User: The target is large ribosomal subunit protein uL23 from Heliobacterium modesticaldum.

Target sequence: MRSPYDVLKKPVITERSMDLAQENKYTFVVEPKANKIEIKHAVEQLFNVKVLDVHTMNVKGKPKRMGKYAGRTADKKKAIVTLKEGDKIEIFEGV

Starting minibinder: SKYERMLRMTNMKIRFTRRMLRKALRERDGDAIREWNFKLDMKEIFAEFLEEKVREDRARRALHQ

The two are predicted to dock like this:
């Protein structure tokens, strides 16, 4: 398996994802080629939690202006992980 | 506001995390460097969100004077 730091890119932090965090569901941008097993293990290893479920979705990159050039953001893969009751990810403390 | 309290706490955690990253760098502990840098990146993203929320809350309060 690839390194958990190569699998888990960054948190998705929006009002919706913060609402999900109250339901013990956490949203991340992950490596597009990562499967659910890799994502589960990365989250468990990095945060010392038990992951009960992983839901993934592919998000197509968006057009964006880069000065005088047209371009688009990279395609993303997002994952919503559900943690065992009592486990939490410290970044979202105070939610 | 709730977001202001959360931002203050997150900034405190960022300061601590930076200290731990600097310690790992001095000790040349590659695994710790990777771990603390990852933690710092995540906290900075969260702080950015909180800063936006604080700005929005202040703007709303200003309209209601």
């Amino acid at each position: 398996m690839r390194s958990p730091y190569d699998v888990l890119k960054k948190p998705v932090i929006t009002e919706r994802s913060m609402d999900l965090a109250q339901e013990n569901k956490y949203t991340f941008v992950v490596e597009p080629k990562a499967n659910k097993i890799e994502i589960k293990h990365a989250v468990e290893q990095l945060f010392n939690v038990k992951v009960l479920d992983v839901h993934t979705m592919n998000v197509k990159g968006k057009p964006k202006r880069m000065g005088k050039y047209a371009g688009r953001t990279a395609d993303k893969k997002k994952a919503i992980v559900t943690l065992k009751e009592g486990d939490k990810i410290e970044i979202f403390e105070g939610v | 506001s709730k977001y202001e309290r959360m931002l203050r706490m997150t900034n405190m955690k960022i300061r601590f995390t930076r200290r731990m990253l600097r310690k790992a760098l001095r000790e040349r502990d590659g695994d710790a460097i990777r771990e603390w840098n990852f933690k710092l990146d995540m906290k900075e993203i969260f702080a950015e969100f909180l800063e936006e929320k604080v700005r929005e809350d202040r703007a709303r309060r200003a309209l209601h004077q």

Advisor: All structures and outcomes here are computed predictions, not measurements.

User: The first trial is K39G+F46V. Binder K39 has no steady partner, while F46 rests on target I13, M18 and I91. What happens?

Advisor: Predicted binding is essentially unchanged, so the starting design remains the incumbent, the design each new change builds on. V46 keeps target I13 and I91 but loses M18, suggesting some tolerance for a smaller hydrophobic residue.

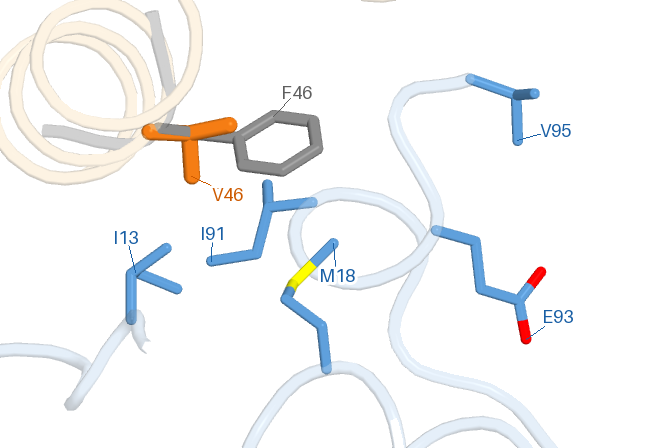
F46V near target I13, M18 and I91, with the old side chain gray, the new one orange and target residues blue. The close-ups each come from a single predicted structure, whose polar contacts are dashed; some don't hold up in repeat predictions, and the text doesn't count them.

User: Next is K13Y+M42Q. Binder K13 forms a salt bridge with target E93, and M42 sits against target P11, F28, F47 and I91.

Advisor: The modelled interaction gets much weaker, and the binder has no reliable placement. A polar amide may suit that hydrophobic patch poorly, though removing the salt bridge could also matter.

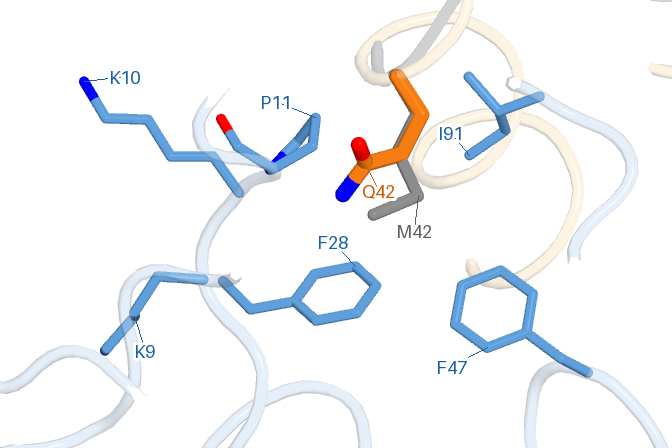
M42Q with target P11, F28, F47 and I91.

User: What about R34E+F46M? Binder R34 lies against target Y5, and F46 against target I13, M18 and I91.

Advisor: Predicted binding stays about level, and the incumbent stands. Both new residues keep those partners, so flexible methionine seems an adequate substitute for the ring. Binder K13 gains a hydrogen bond to the target's V95 backbone, while F38 loses target L8.

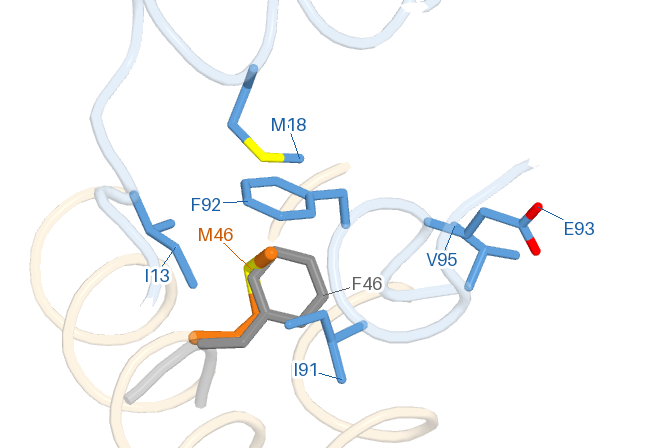
F46M beside target I13, M18 and I91.

User: And E35L+M42E? Binder E35 grazes target Y5, and M42 meets target P11, F28, F47 and I91.

Advisor: Predicted binding is reduced. The pose is uncertain, but burying a charge among hydrophobic residues is a plausible cost.

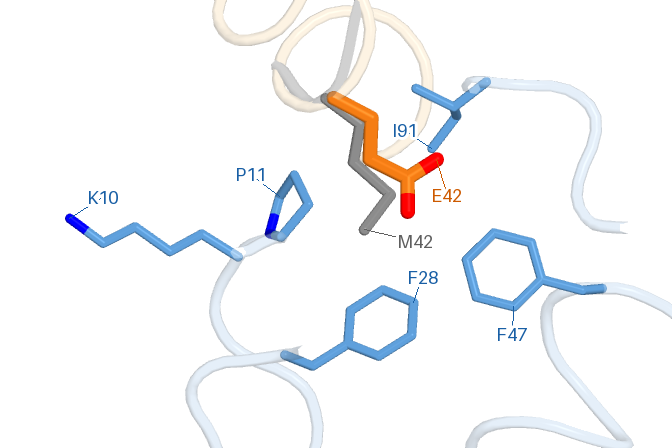
M42E with target P11, F28, F47 and I91.

User: Then M6I+F38Q. Binder M6 touches target G94 and V95, and F38 nestles among target Y5, L8, L46 and F47.

Advisor: This pair weakens the modelled interaction, leaving no dependable pose. Glutamine probably cannot replace the ring's hydrophobic packing, although M6I may contribute.

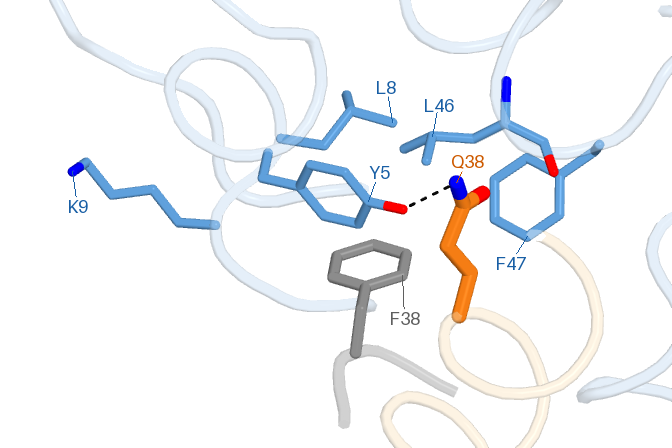
F38Q among target Y5, L8, L46 and F47.

User: How does R34F+K39R fare? Binder R34 contacts target Y5, while K39 has no lasting contact.

Advisor: Predicted binding is reduced, with no trustworthy geometry to explain it. Since glutamate is tolerated at 34, that position may prefer a long polar residue, but K39R could equally be responsible.

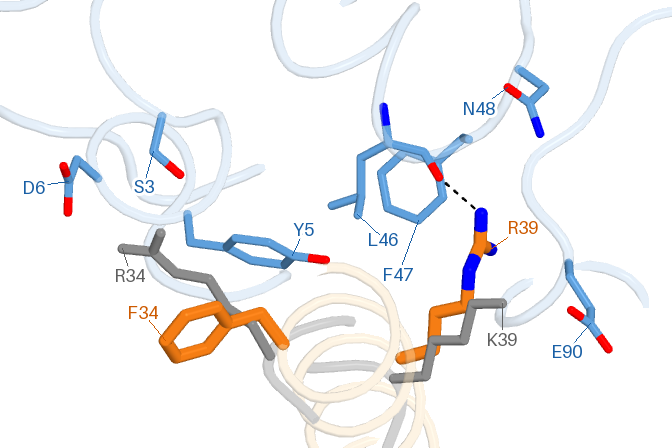
R34F+K39R with target Y5, D6, F47 and E90.

User: Next is K2M+K39M, at binder positions without steady target contacts.

Advisor: The modelled interaction is about as strong as before, and neither change is kept. M2 stays unengaged and M39 reaches target F47, while binder F46 loses target I91, perhaps offsetting the gain.

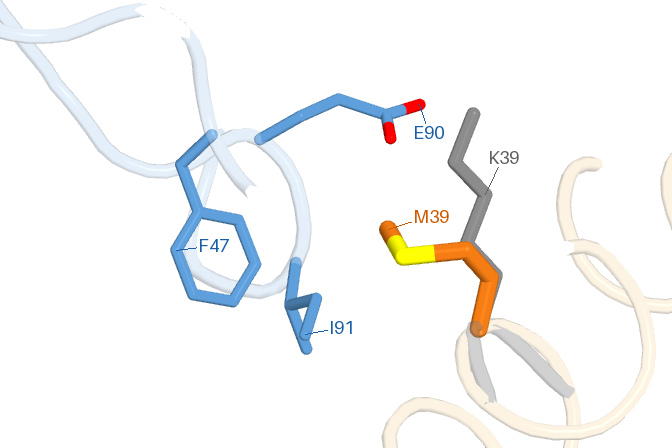
K39M near target F47, E90 and I91.

User: What of K39R+K53D? Binder K39 has no regular partner, and K53 lies against target E15, forming a salt bridge.

Advisor: Predicted binding is sharply reduced. No clear pose emerges, but aspartate would likely repel target E15 where lysine attracts it. K39R, now in two weaker variants, may share the blame.

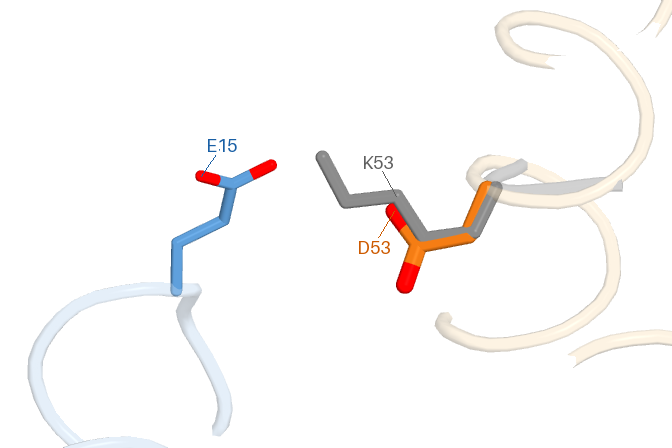
K53D beside target E15.

User: Now M9V+E35Y. Binder M9, on the first helix, has no steady contact, and E35, on the second, just brushes target Y5.

Advisor: Predicted binding is improved, making this the incumbent. V9 has no steady partner either, but the Y35 backbone hydrogen-bonds to target Y5, and binder F46 gains target F92. The helices may seat better, though neither change can be credited alone.

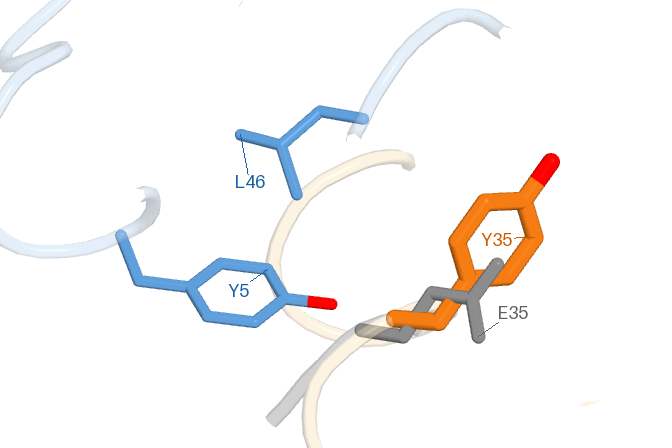
E35Y near target Y5 and L46.

User: Next comes Y3K+R34V. Binder Y3 skims target E15, while R34 touches target Y5 and now hydrogen-bonds to target S3.

Advisor: The modelled interaction gets far weaker, and the binder cannot be placed with confidence. Short, branched valine may lack the reach and polarity useful at 34, though the effect of Y3K is unresolved.

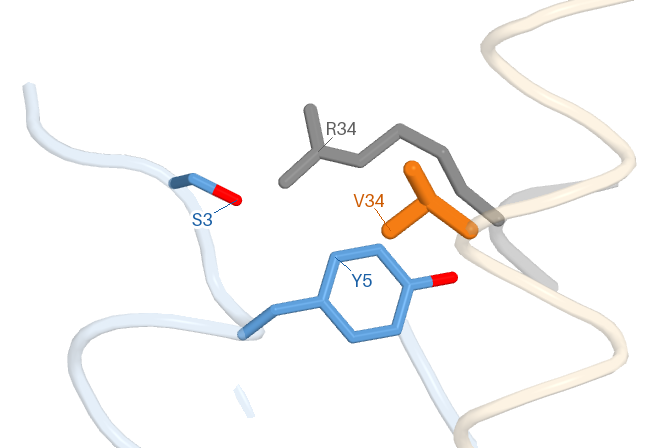
R34V with target S3 and Y5.

User: And K13N+M42Y? Binder K13 pairs with target E93, and M42 now rests on target K10, P11 and I91.

Advisor: Predicted binding is reduced. N13 trades the salt bridge for a hydrogen bond to the target's V95 backbone. Y42 keeps methionine's partners and adds target F28, but binder F38 loses target L8, so the bulkier ring may disturb neighboring packing.

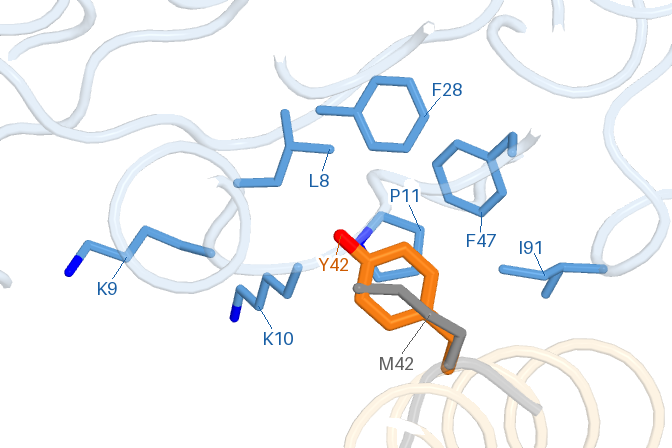
M42Y among target K10, P11, F28 and I91.

User: What about M12R+K39M? Binder M12 has no steady partner, while K39 now forms a salt bridge with target E90.

Advisor: The modelled interaction gets much stronger, and both changes join the incumbent. R12 makes no steady contact, and M39 settles against target F47. Binder K13 gains a hydrogen bond to the target's E90 backbone, and K43 reaches target I91. Added hydrophobic packing may help, but K2M+K39M is neutral, so the accompanying changes probably matter.

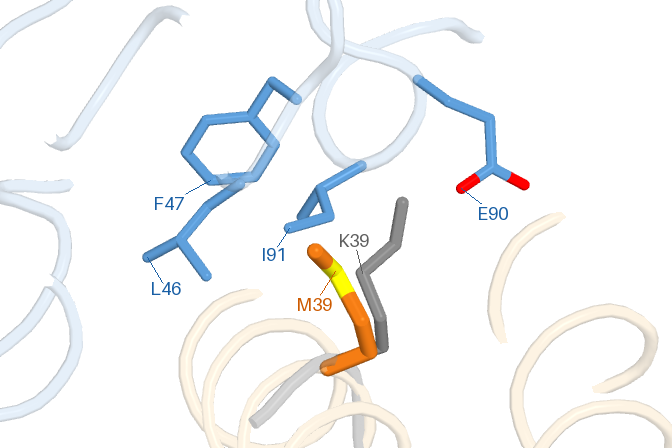
K39M with target L46, F47, E90 and I91.

User: Then T17I+L25R, both on the binder's first helix and without steady target contacts.

Advisor: Predicted binding is reduced. Neither new residue engages the target. Binder K43 exchanges its salt bridge with target E90 for hydrogen bonds to the E90 and I91 backbone, binder K13 loses its E90 bond, and I45 gains target I13. These indirect shifts offer no clear explanation.

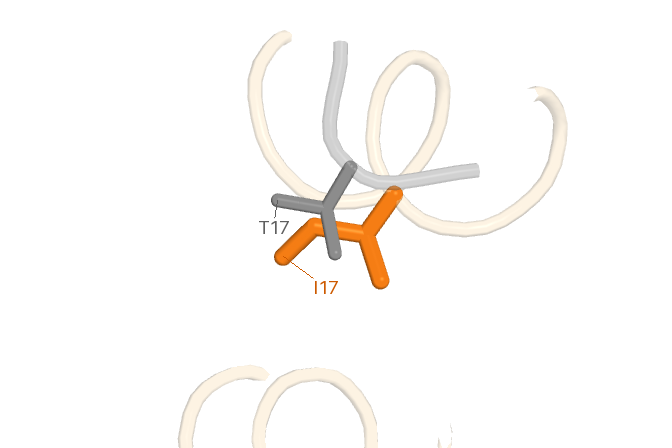
T17I, with no target residue close enough to draw.

User: How about T17I+K43A? Binder T17 has no partner, while K43 pairs with target E90 and touches I91.

Advisor: The modelled interaction gets stronger, and this becomes the incumbent. I17 remains unengaged, and A43 only grazes target I91. Binder V9, M42 and F49 gain target G94, F92 and E15 respectively, while M42 loses target F28. A small residue at 43 may let its neighbors settle, though T17I could contribute.

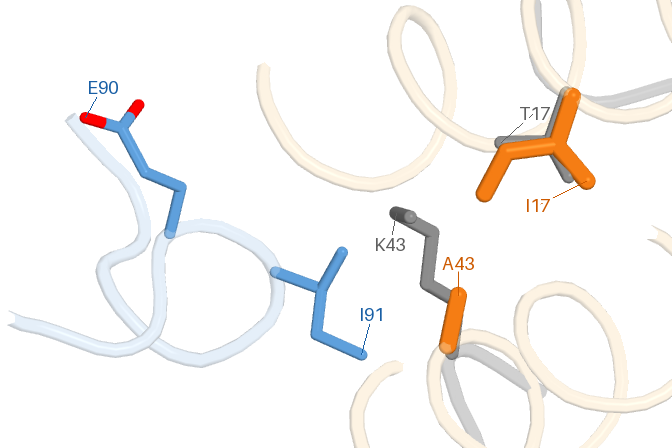
T17I+K43A with target E90 and I91.

User: Next is V9M+A43L. Binder V9 lies against target G94 and V95, and A43 brushes target I91.

Advisor: Predicted binding is reduced. L43 packs against target I91 and binder I45 gains target K10, but M9 gives up valine's partners and merely skims target E93. Losing hold of the target's tail may outweigh the gains.

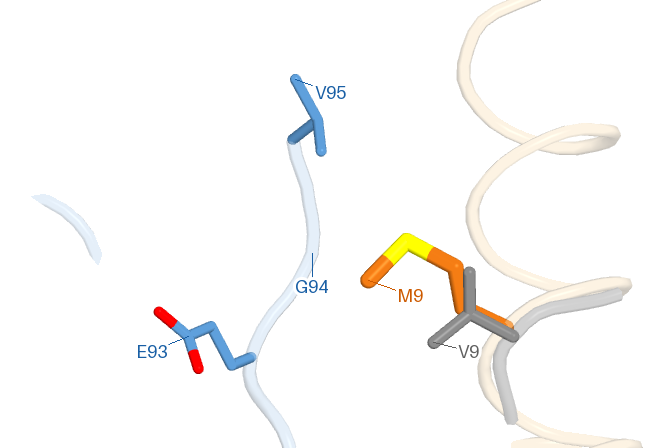
V9M near target E93, G94 and V95.

User: And F38H+I45A? Binder F38 contacts target Y5, L8, L46 and F47, and I45 contacts target P11.

Advisor: A much weaker modelled interaction results. H38 keeps target Y5 and hydrogen-bonds to the L8 backbone but loses target L46 and F47, while A45 scarcely reaches target P11 and I13. Both changes remove hydrophobic surface, which new contacts elsewhere apparently cannot replace.

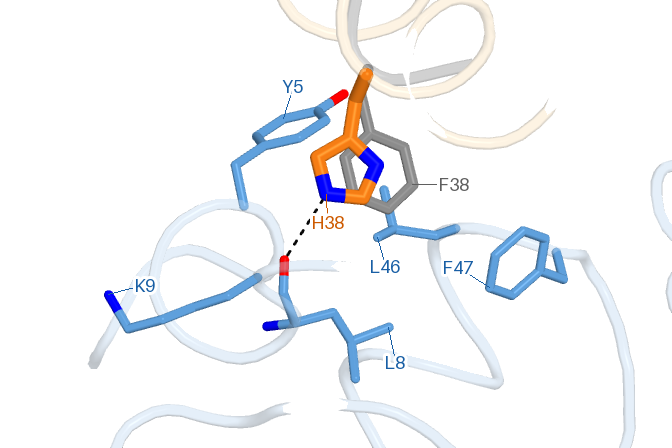
F38H among target Y5, L8, L46 and F47.

User: What does F38W+F46Y do? Binder F38 sits among target Y5, L8, L46 and F47, and F46 meets target I13, M18 and F92.

Advisor: Predicted binding is greatly reduced. Both rings keep their partners, W38 hydrogen-bonds to the target's L8 backbone, and Y46 adds target I91 and a bond to the E93 backbone. However, binder V9 loses target G94 and V95. The larger, more polar rings may shift the binder, but the contacts hardly explain so large a drop.

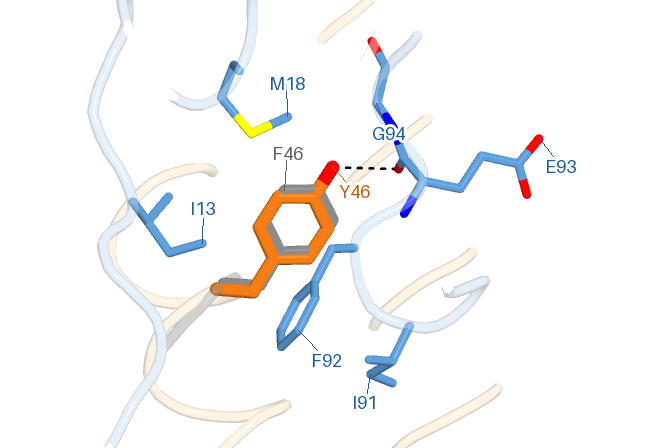
F46Y beside target I13, M18, F92 and E93.

User: Now V9M+F46L. Binder V9 touches target G94 and V95, and F46 touches target I13, M18 and F92.

Advisor: The modelled interaction gets weaker. M9 keeps only target G94, binder L46 loses target F92, and F38 loses target F47. Thinner packing is a plausible cause, but since smaller residues at 46 are tolerated in the starting design, V9M may matter more.

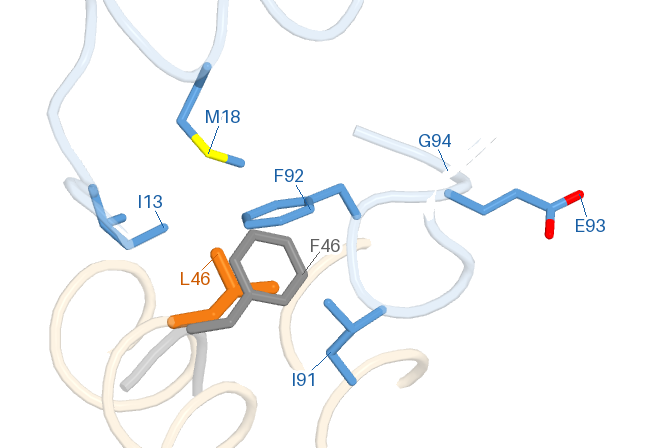
F46L near target I13, M18 and F92.

User: Which design is best overall?

Advisor: The incumbent, carrying M9V+M12R+T17I+E35Y+K39M+K43A. Its predicted binding is greatly improved over the start, and its interface is confidently modelled.

Final sequence: SKYERMLRVTNRKIRFIRRMLRKALRERDGDAIRYWNFMLDMAEIFAEFLEEKVREDRARRALHQ

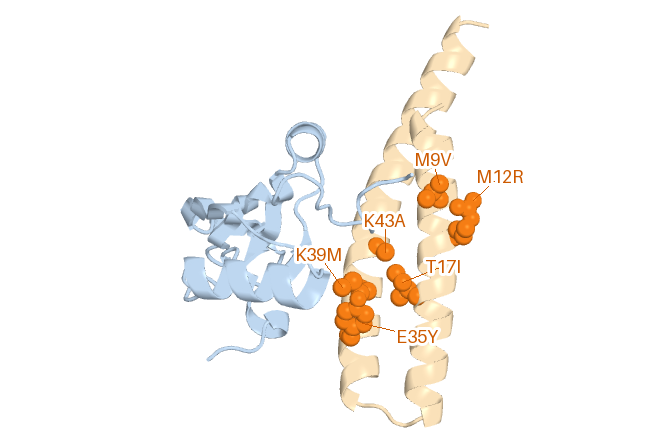
The final complex, with the target pale blue, the binder pale orange and side chains that differ from the start as orange spheres.

User: What does this target want from a binder?

Advisor: The predictions favor a hydrophobic face on the binder's second helix: phenylalanine at 38 against target Y5, L8, L46 and F47, methionine at 42 against target P11 and I91, and isoleucine at 45 against target P11. Binder F46 and F49 cover target I13 and M18, with some latitude for methionine or valine at 46. In combination with the other retained changes, methionine suits 39, alanine suits 43, and valine at 9 fits the target's tail.

At the edges, they favor a long polar residue at 34 near target Y5 and lysine at 53 opposite target E15. They disfavor polar or larger residues at 38 and 42, tyrosine at 46, arginine at 39 and aspartate at 53. Because every trial pairs two changes, each single-position preference remains an inference.